Interviewer: What surface of the target does the binder cover?

Designer: A helical stretch and its adjoining loops in a bacterial protein annotated as a predicted DNA-binding, ribbon-helix-helix domain-containing protein. The surface mixes acidic and hydrophobic side chains. All structures and binding changes here are computational predictions, not observations.

Interviewer: The target sequence is: MVKRLNITLDEELAHELERFSSELGEKKSKIIEKALTFYFDYLDLKIAEERLKELERGETDTIPAEEVYRNLDL

The starting minibinder, 74 residues long, is: PYYDIEEIANLSDEELKEIMKEFIDELANAESVEEVLEIIKEMQDMVRHIKDPEVRRLGRDIVSALVRNIPAIR

Predicted starting complex, target first:
């Protein structure tokens, strides 16, 4: 299922999107989807880094791998 | 854990879960923040190669939950 979104982009960014869409022969929506996926992966890395800093500061404890499996329904 | 791109592209739910357990075990043996972040990057890269959108969503959900709600693993 897809959702329709209406957005406004900075003019320079919109031109770059059009240029890459034309050069690669790829729909603008697909380029946006890929860009968002990479950006969200980056955000998760920043979250992981913060959790590790919390651990180093003694604010959280480690847990056994088997407990992690259970928490994630693995 | 290592992976073959074609094998990853066609993963089932159960196969993905088994590979995720291997990554979590690797995280439990990591000795530095940099090593943990590299393992997470490998998980993210694997998930991006999954073709089935429902299996890919499961993979993204697992990584998201891991970095947000689970302390560092030992």
């Amino acid at each position: 299922m897809v959702k329709r979104l209406n957005i406004t982009l900075d003019e320079e960014l919109a031109h770059e999107l059009e240029r890459f869409s034309s050069e690669l022969g790829e729909k603008k929506s697909k380029i946006i989807e890929k860009a968002l996926t990479f950006y969200f992966d980056y955000l998760d890395l920043k979250i992981a880094e913060e959790r590790l800093k919390e651990l180093e500061r003694g604010e959280t404890d480690t847990i056994p791998a088997e407990e992690v499996y259970r928490n994630l329904d693995l | 854990p290592y992976y073959d791109i074609e094998e990853i592209a066609n993963l089932s739910d159960e196969e993905l879960k088994e590979i995720m357990k291997e990554f979590i075990d690797e995280l439990a043996n990591a000795e530095s923040v940099e090593e943990v972040l590299e393992i997470i990057k490998e998980m993210q890269d694997m998930v991006r190669h999954i073709k089935d959108p429902e299996v890919r969503r499961l993979g993204r959900d697992i990584v998201s939950a891991l970095v947000r709600n689970i302390p560092a693993i030992r």

Each step mutates the baseline, the best design so far. What happens with V67P and I70V?

Designer: Predicted affinity is lower, so neither is kept. The binder's Val67, in helix 4, rests against target Asp44, Ile47 and Ala48. Proline loses the Asp44 contact and may distort the helix, while the shorter Val70 in the following loop only grazes target Val68. Either could be responsible.

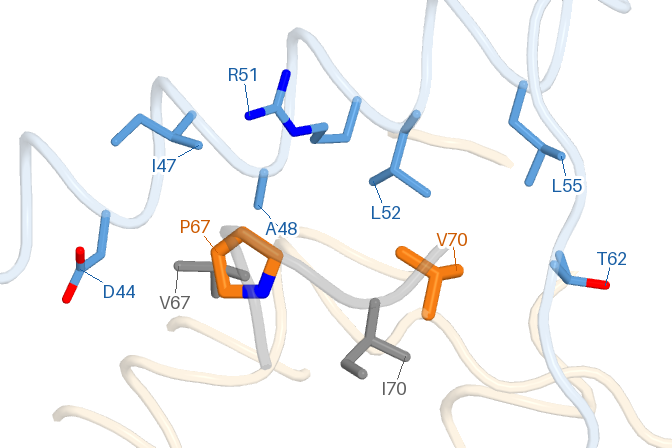
V67P and I70V near target Asp44, Ile47, Ala48 and Leu52, with old side chains gray, new ones orange and target residues blue. Throughout, dashed lines are the polar contacts of just the one model drawn; the text follows the consensus of the predictions, so the two can differ.

Interviewer: What about Q44R with I62L?

Designer: That design is far less likely to bind, by the model. The binder's Gln44, in helix 3, hydrogen-bonds to the backbone of target Asp41 and touches Leu45, whereas binder Ile62 makes little contact. Arginine may fit poorly, but the mutant cannot be placed reliably enough to tell.

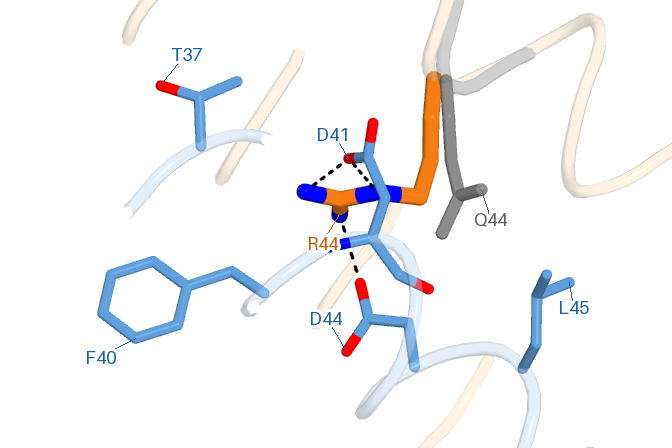
Q44R near target Asp41, Asp44 and Leu45.

Interviewer: And M20L with R74D?

Designer: Predicted affinity is about the same, and the baseline stays. In helix 2, Leu20 loses methionine's faint contact with target Leu74. The binder's terminal Asp74 still touches target Thr62 and adds a backbone hydrogen bond with Ile63, perhaps offset by one lost between binder Arg68 and target Arg51.

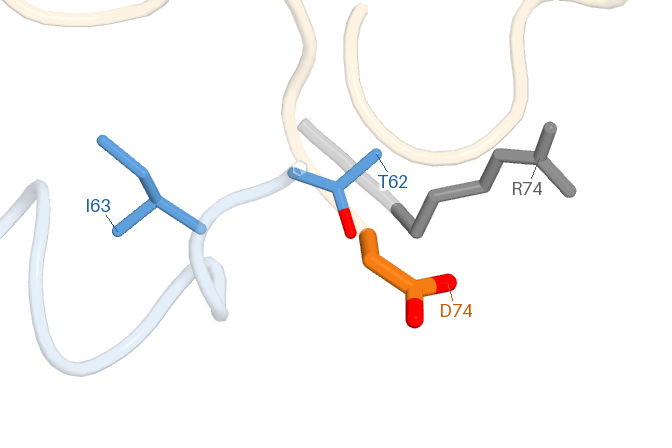
R74D beside target Thr62 and Ile63.

Interviewer: How do V67I and I73N fare?

Designer: They are computed to be roughly neutral and are not kept. Binder Ile67 meets the same target residues as valine, suggesting the extra carbon adds little. Loop position 73 trades a glancing contact with target Thr62 for one with Ala65.

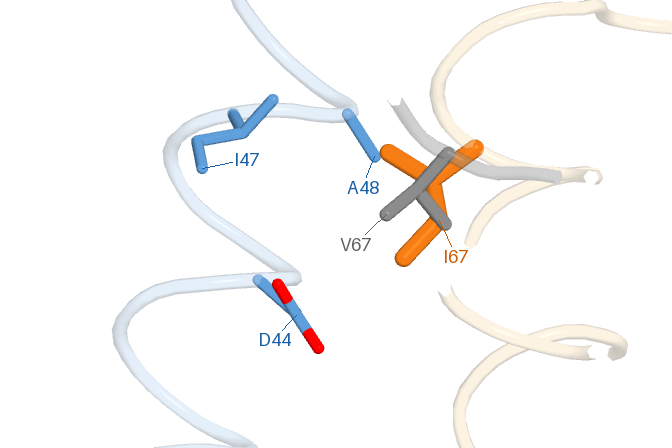
V67I beside target Asp44, Ile47 and Ala48.

Interviewer: What do L37R and I40Q do?

Designer: They are predicted to destabilize the complex severely, leaving no dependable binding arrangement. In helix 3, binder Leu37 lies against target Glu49 and Leu52, and binder Ile40 against target Leu45. Polar replacements probably suit these leucines poorly, though their effects cannot be separated.

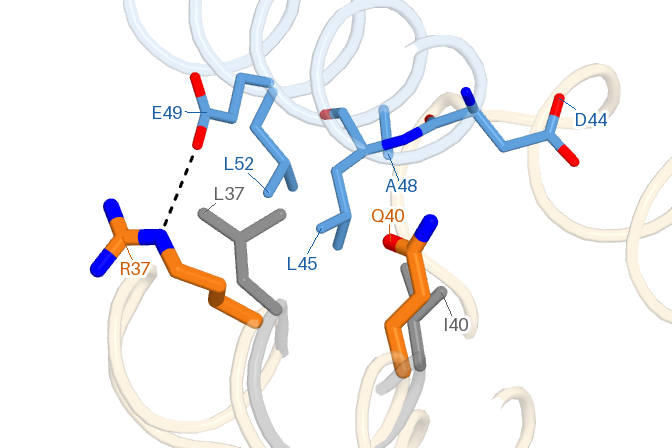
L37R and I40Q near target Leu45, Glu49 and Leu52.

Interviewer: And I24R with R68Q?

Designer: The pair is predicted to impair binding. In helix 2, binder Ile24 covers target Ala65, Val68 and Tyr69; arginine keeps only Tyr69 and reaches the backbone of Leu74. In helix 4, Gln68 gives up arginine's salt bridge with target Asp44. Both losses plausibly matter.

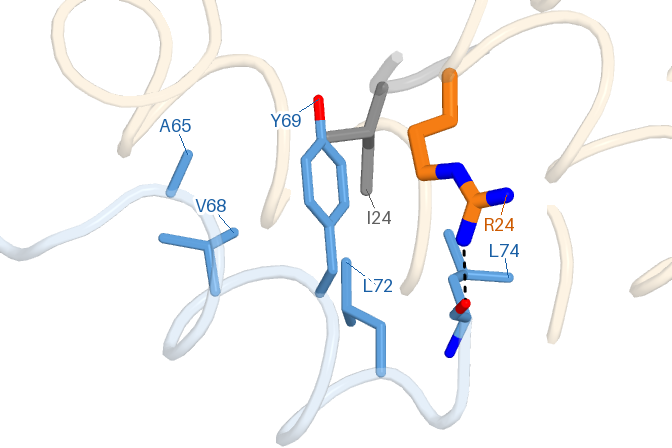
I24R near target Ala65, Val68, Tyr69 and Leu74.

Interviewer: What comes of R60F and P71T?

Designer: They are computed to be unfavorable. Phe60, in binder helix 4, touches target Thr37 but cannot replace arginine's salt bridge with Asp41. The loop's Thr71 gains contacts with target Arg51 and Leu55, apparently too little to compensate. Binder Asp25 also loses its hydrogen bond to target Tyr69.

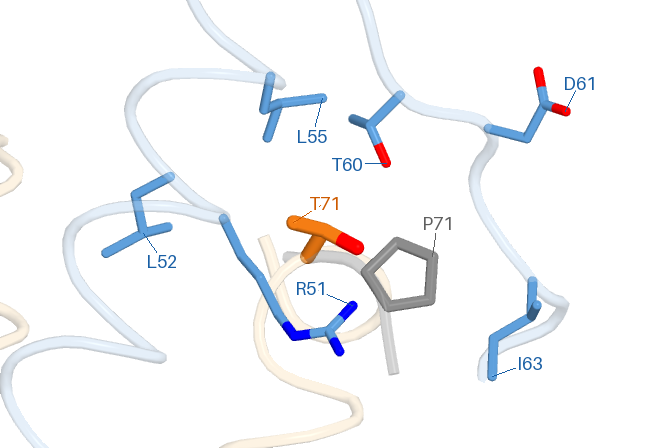
P71T near target Arg51, Leu55, Asp61 and Ile63.

Interviewer: What about Q44N alone?

Designer: Predicted affinity drops. One carbon shorter, asparagine hydrogen-bonds to target Asp44 instead of the Asp41 backbone. Binder Arg48 loses its packing against target Thr37 and Phe38, and binder Arg60 its salt bridge, so glutamine's reach seems important.

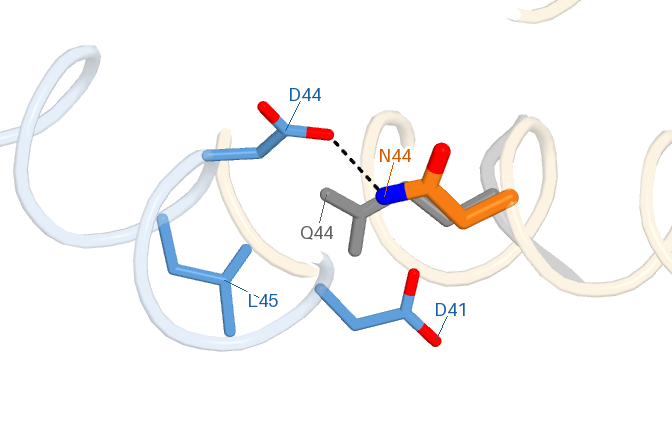
Q44N beside target Asp41, Asp44 and Leu45.

Interviewer: And R74M?

Designer: Predicted binding is essentially unchanged, so the starting design remains the baseline. The binder's terminal residue shifts from target Thr62 to Leu55, a reasonable partner for methionine, without evident net benefit.

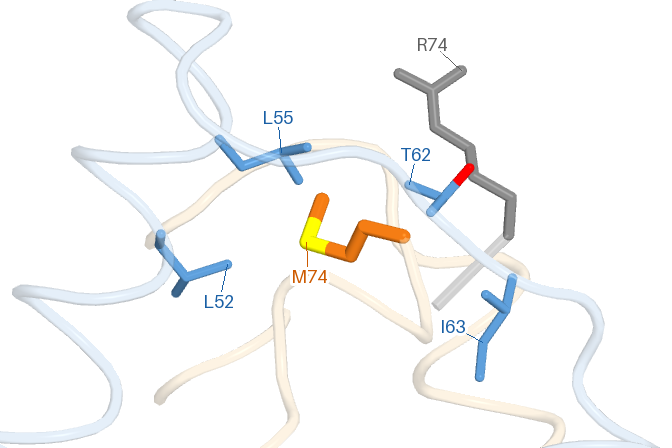
R74M near target Leu55 and Thr62.

Interviewer: How about L37K with Q44L?

Designer: By the model, binding is far less likely, and no trustworthy arrangement emerges. Lysine puts charge where the binder covered target Leu52, and leucine's side chain cannot hydrogen-bond to target Asp41. Either could explain it.

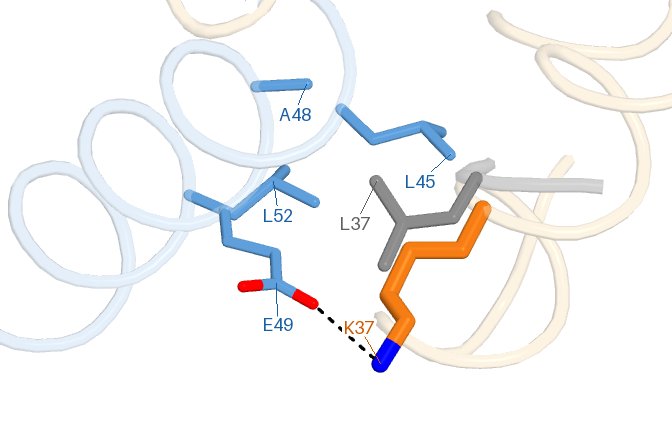
L37K near target Glu49 and Leu52.

Interviewer: What happens with N69Q and A72V?

Designer: They are predicted to improve binding and join the baseline. In helix 4, binder Asn69 only brushes target Arg51, whereas the longer glutamine hydrogen-bonds to Asn71. The loop's Val72 loses alanine's contact with target Leu55 and backbone bond with Ile63, but binder Ile70 and Pro71 now meet target Leu52 and Leu55. The loop may settle better, though neither mutation can take sole credit.

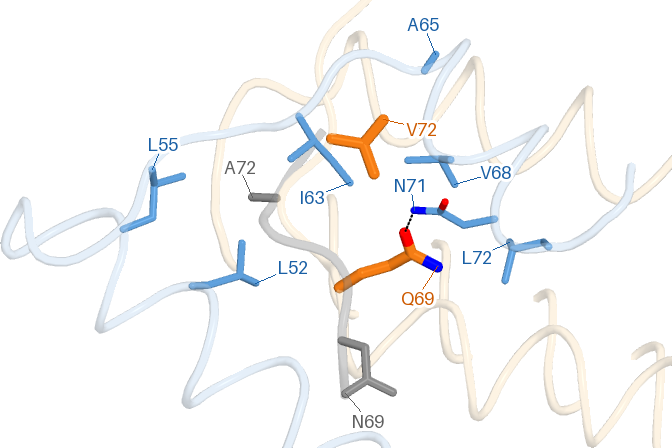
A72V and N69Q near target Leu55, Ile63, Val68 and Asn71.

Interviewer: And I73S?

Designer: It is predicted to stabilize the complex and is carried forward. The binder's Ile73 merely skims the target from Thr62 to Ala65. Serine hydrogen-bonds to Thr62, and its backbone pairs with those of Ile63 and Ala65. A small polar side chain probably lets the chains draw together.

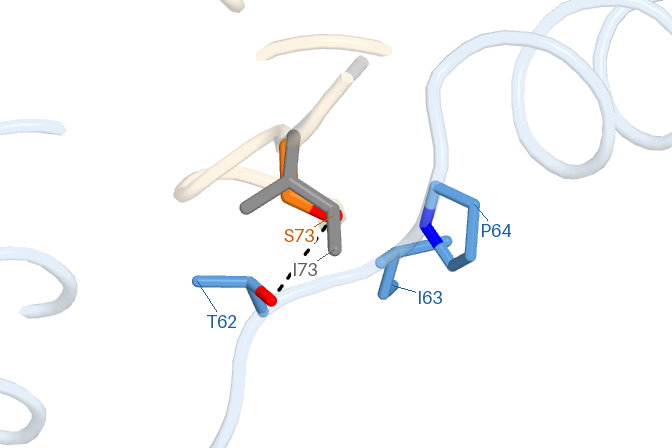
I73S beside target Thr62, Ile63 and Pro64.

Interviewer: What does A28I do?

Designer: Computed affinity hardly moves, so alanine stays. Isoleucine, in helix 2, makes fuller contact with target Ala65, but binder Ile24 loses target Ala65 and Val68, and the hydrogen bond to target Tyr69 disappears. The changes seem to cancel.

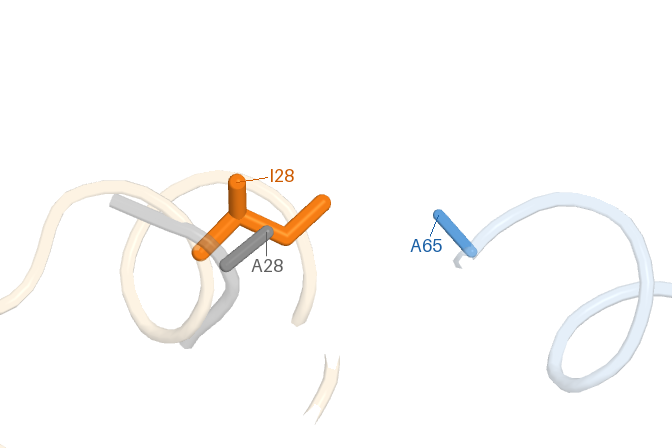
A28I beside target Ala65.

Interviewer: And Q44Y?

Designer: Predicted affinity is much lower. Tyrosine hydrogen-bonds to target Asp44 but forfeits glutamine's hold on the Asp41 backbone and Leu45. As with asparagine, the new bond appears a poor substitute.

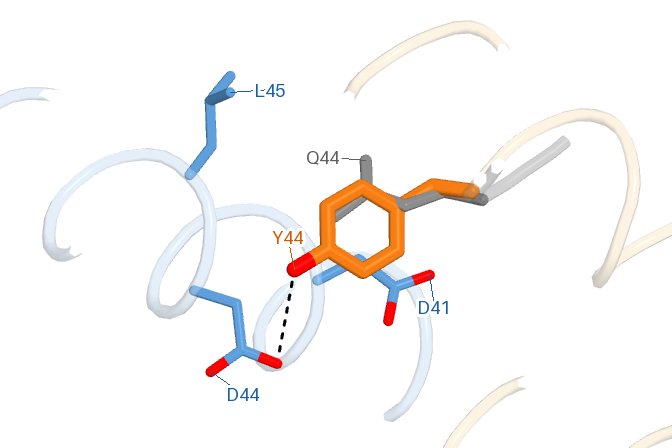
Q44Y beside target Asp41, Asp44 and Leu45.

Interviewer: How does Q44D compare with the baseline?

Designer: It is predicted to destabilize the complex. The same backbone bond and Leu45 contact vanish, and a negative charge now sits beside target Asp41 and Asp44. Repulsion probably adds to the cost, despite a new salt bridge from binder Arg60 to target Asp44.

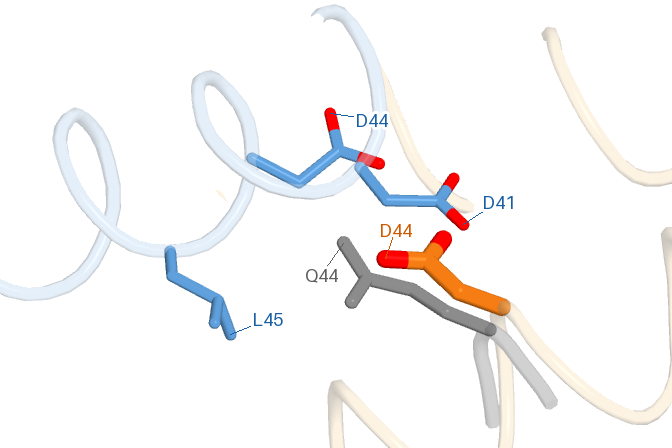
Q44D beside target Asp41, Asp44 and Leu45.

Interviewer: What about R60N with P71T?

Designer: This step is computed to be strongly unfavorable. Binder Asn60 loses the salt bridge to target Asp41 and finds no lasting partner. Binder Thr71 keeps most of proline's contacts, dropping target Leu52 and adding a hydrogen bond to the Asp61 backbone. The lost bridge is a plausible cause, but both Arg60 replacements come with P71T, so that remains uncertain.

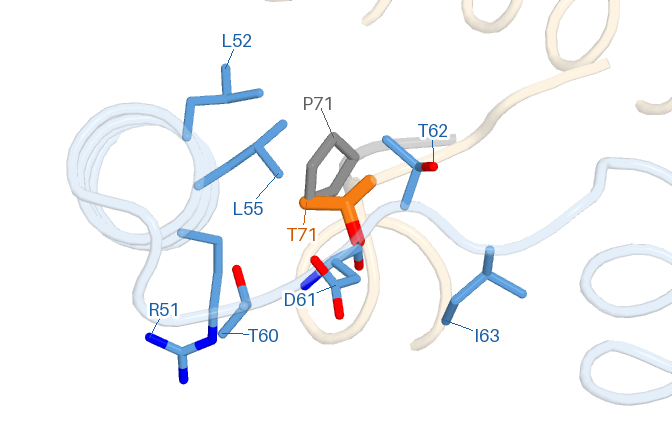
P71T near target Leu52, Leu55, Asp61 and Ile63.

Interviewer: And I70M with R74Q?

Designer: Predicted affinity is higher, and both are kept. In the binder's loop, Met70 loses a backbone hydrogen bond to target Arg51 but retains Leu52 and adds Ala48. Position 74 only grazes target Pro64 either way. Flexible methionine may fit this hydrophobic patch better, although its effect is not isolated.

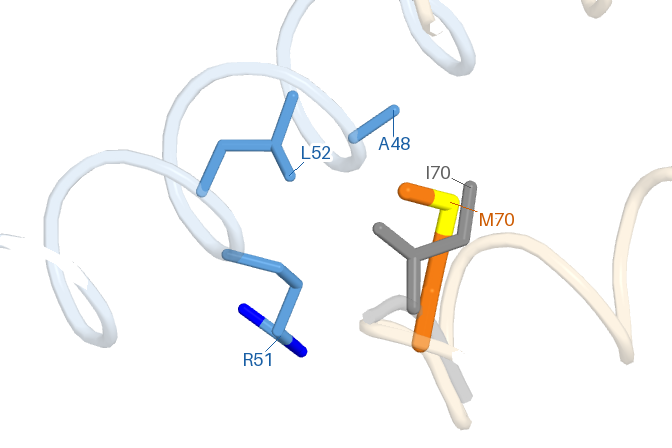
I70M beside target Ala48, Arg51 and Leu52.

Interviewer: What do S64Y and V67A do?

Designer: The design is about as likely to bind, by the model, so the baseline stands. In helix 4, Tyr64 hardly reaches target Asp44, just like serine. Binder Ala67 keeps that aspartate but loses target Ile47 and Ala48. The contacts do not explain why this costs so little.

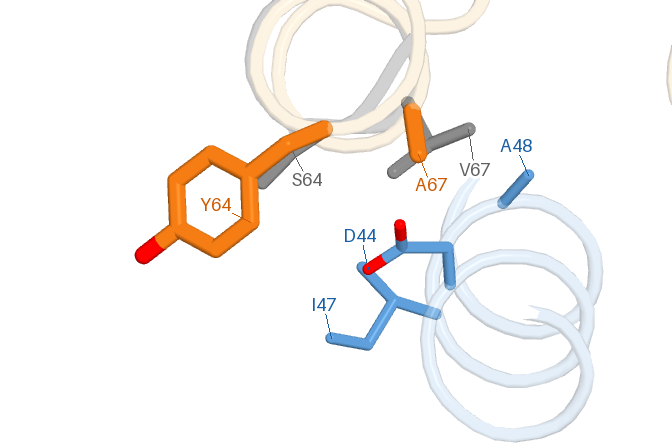
V67A and S64Y near target Asp44, Ile47 and Ala48.

Interviewer: Which design is best overall?

Designer: The one carrying N69Q, I70M, A72V, I73S and R74Q. Its predicted affinity is far higher than the starting design's, and its interface is modelled with confidence.

Its sequence is: PYYDIEEIANLSDEELKEIMKEFIDELANAESVEEVLEIIKEMQDMVRHIKDPEVRRLGRDIVSALVRQMPVSQ

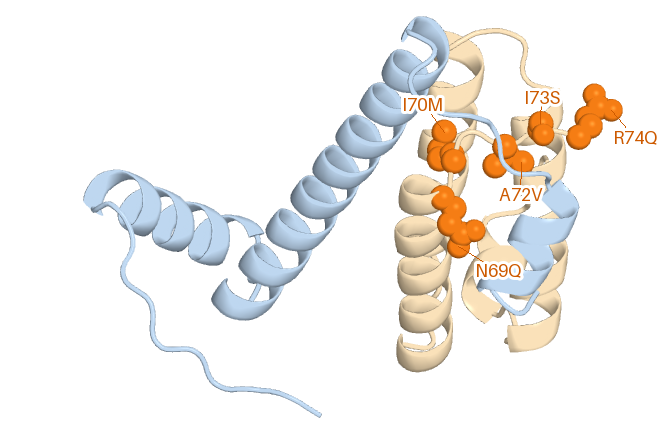
The final complex, with the target pale blue, the binder pale orange and side chains that differ from the start as orange spheres.

Interviewer: So what does this target want from a binder?

Designer: At the acidic patch, the predictions favor binder Gln44 bonded to the backbone of target Asp41, with binder Arg48, Arg60 and Arg68 supplying salt bridges nearby. They favor hydrophobic side chains at binder positions 24, 37, 40 and 70, covering target Leu45, Ala48, Leu52, Val68 and Tyr69. Toward the binder's tail, they favor a small serine at 73, which pairs with the target backbone, and Gln69 reaching target Asn71, in combination with Val72.

They disfavor shorter, aromatic or acidic replacements for binder Gln44. Less certainly, because the mutations come in pairs, they argue against polar residues at 24, 37 and 40, proline at 67, and removing Arg60 or Arg68. Binder positions 20, 28, 64 and 74 appear more forgiving.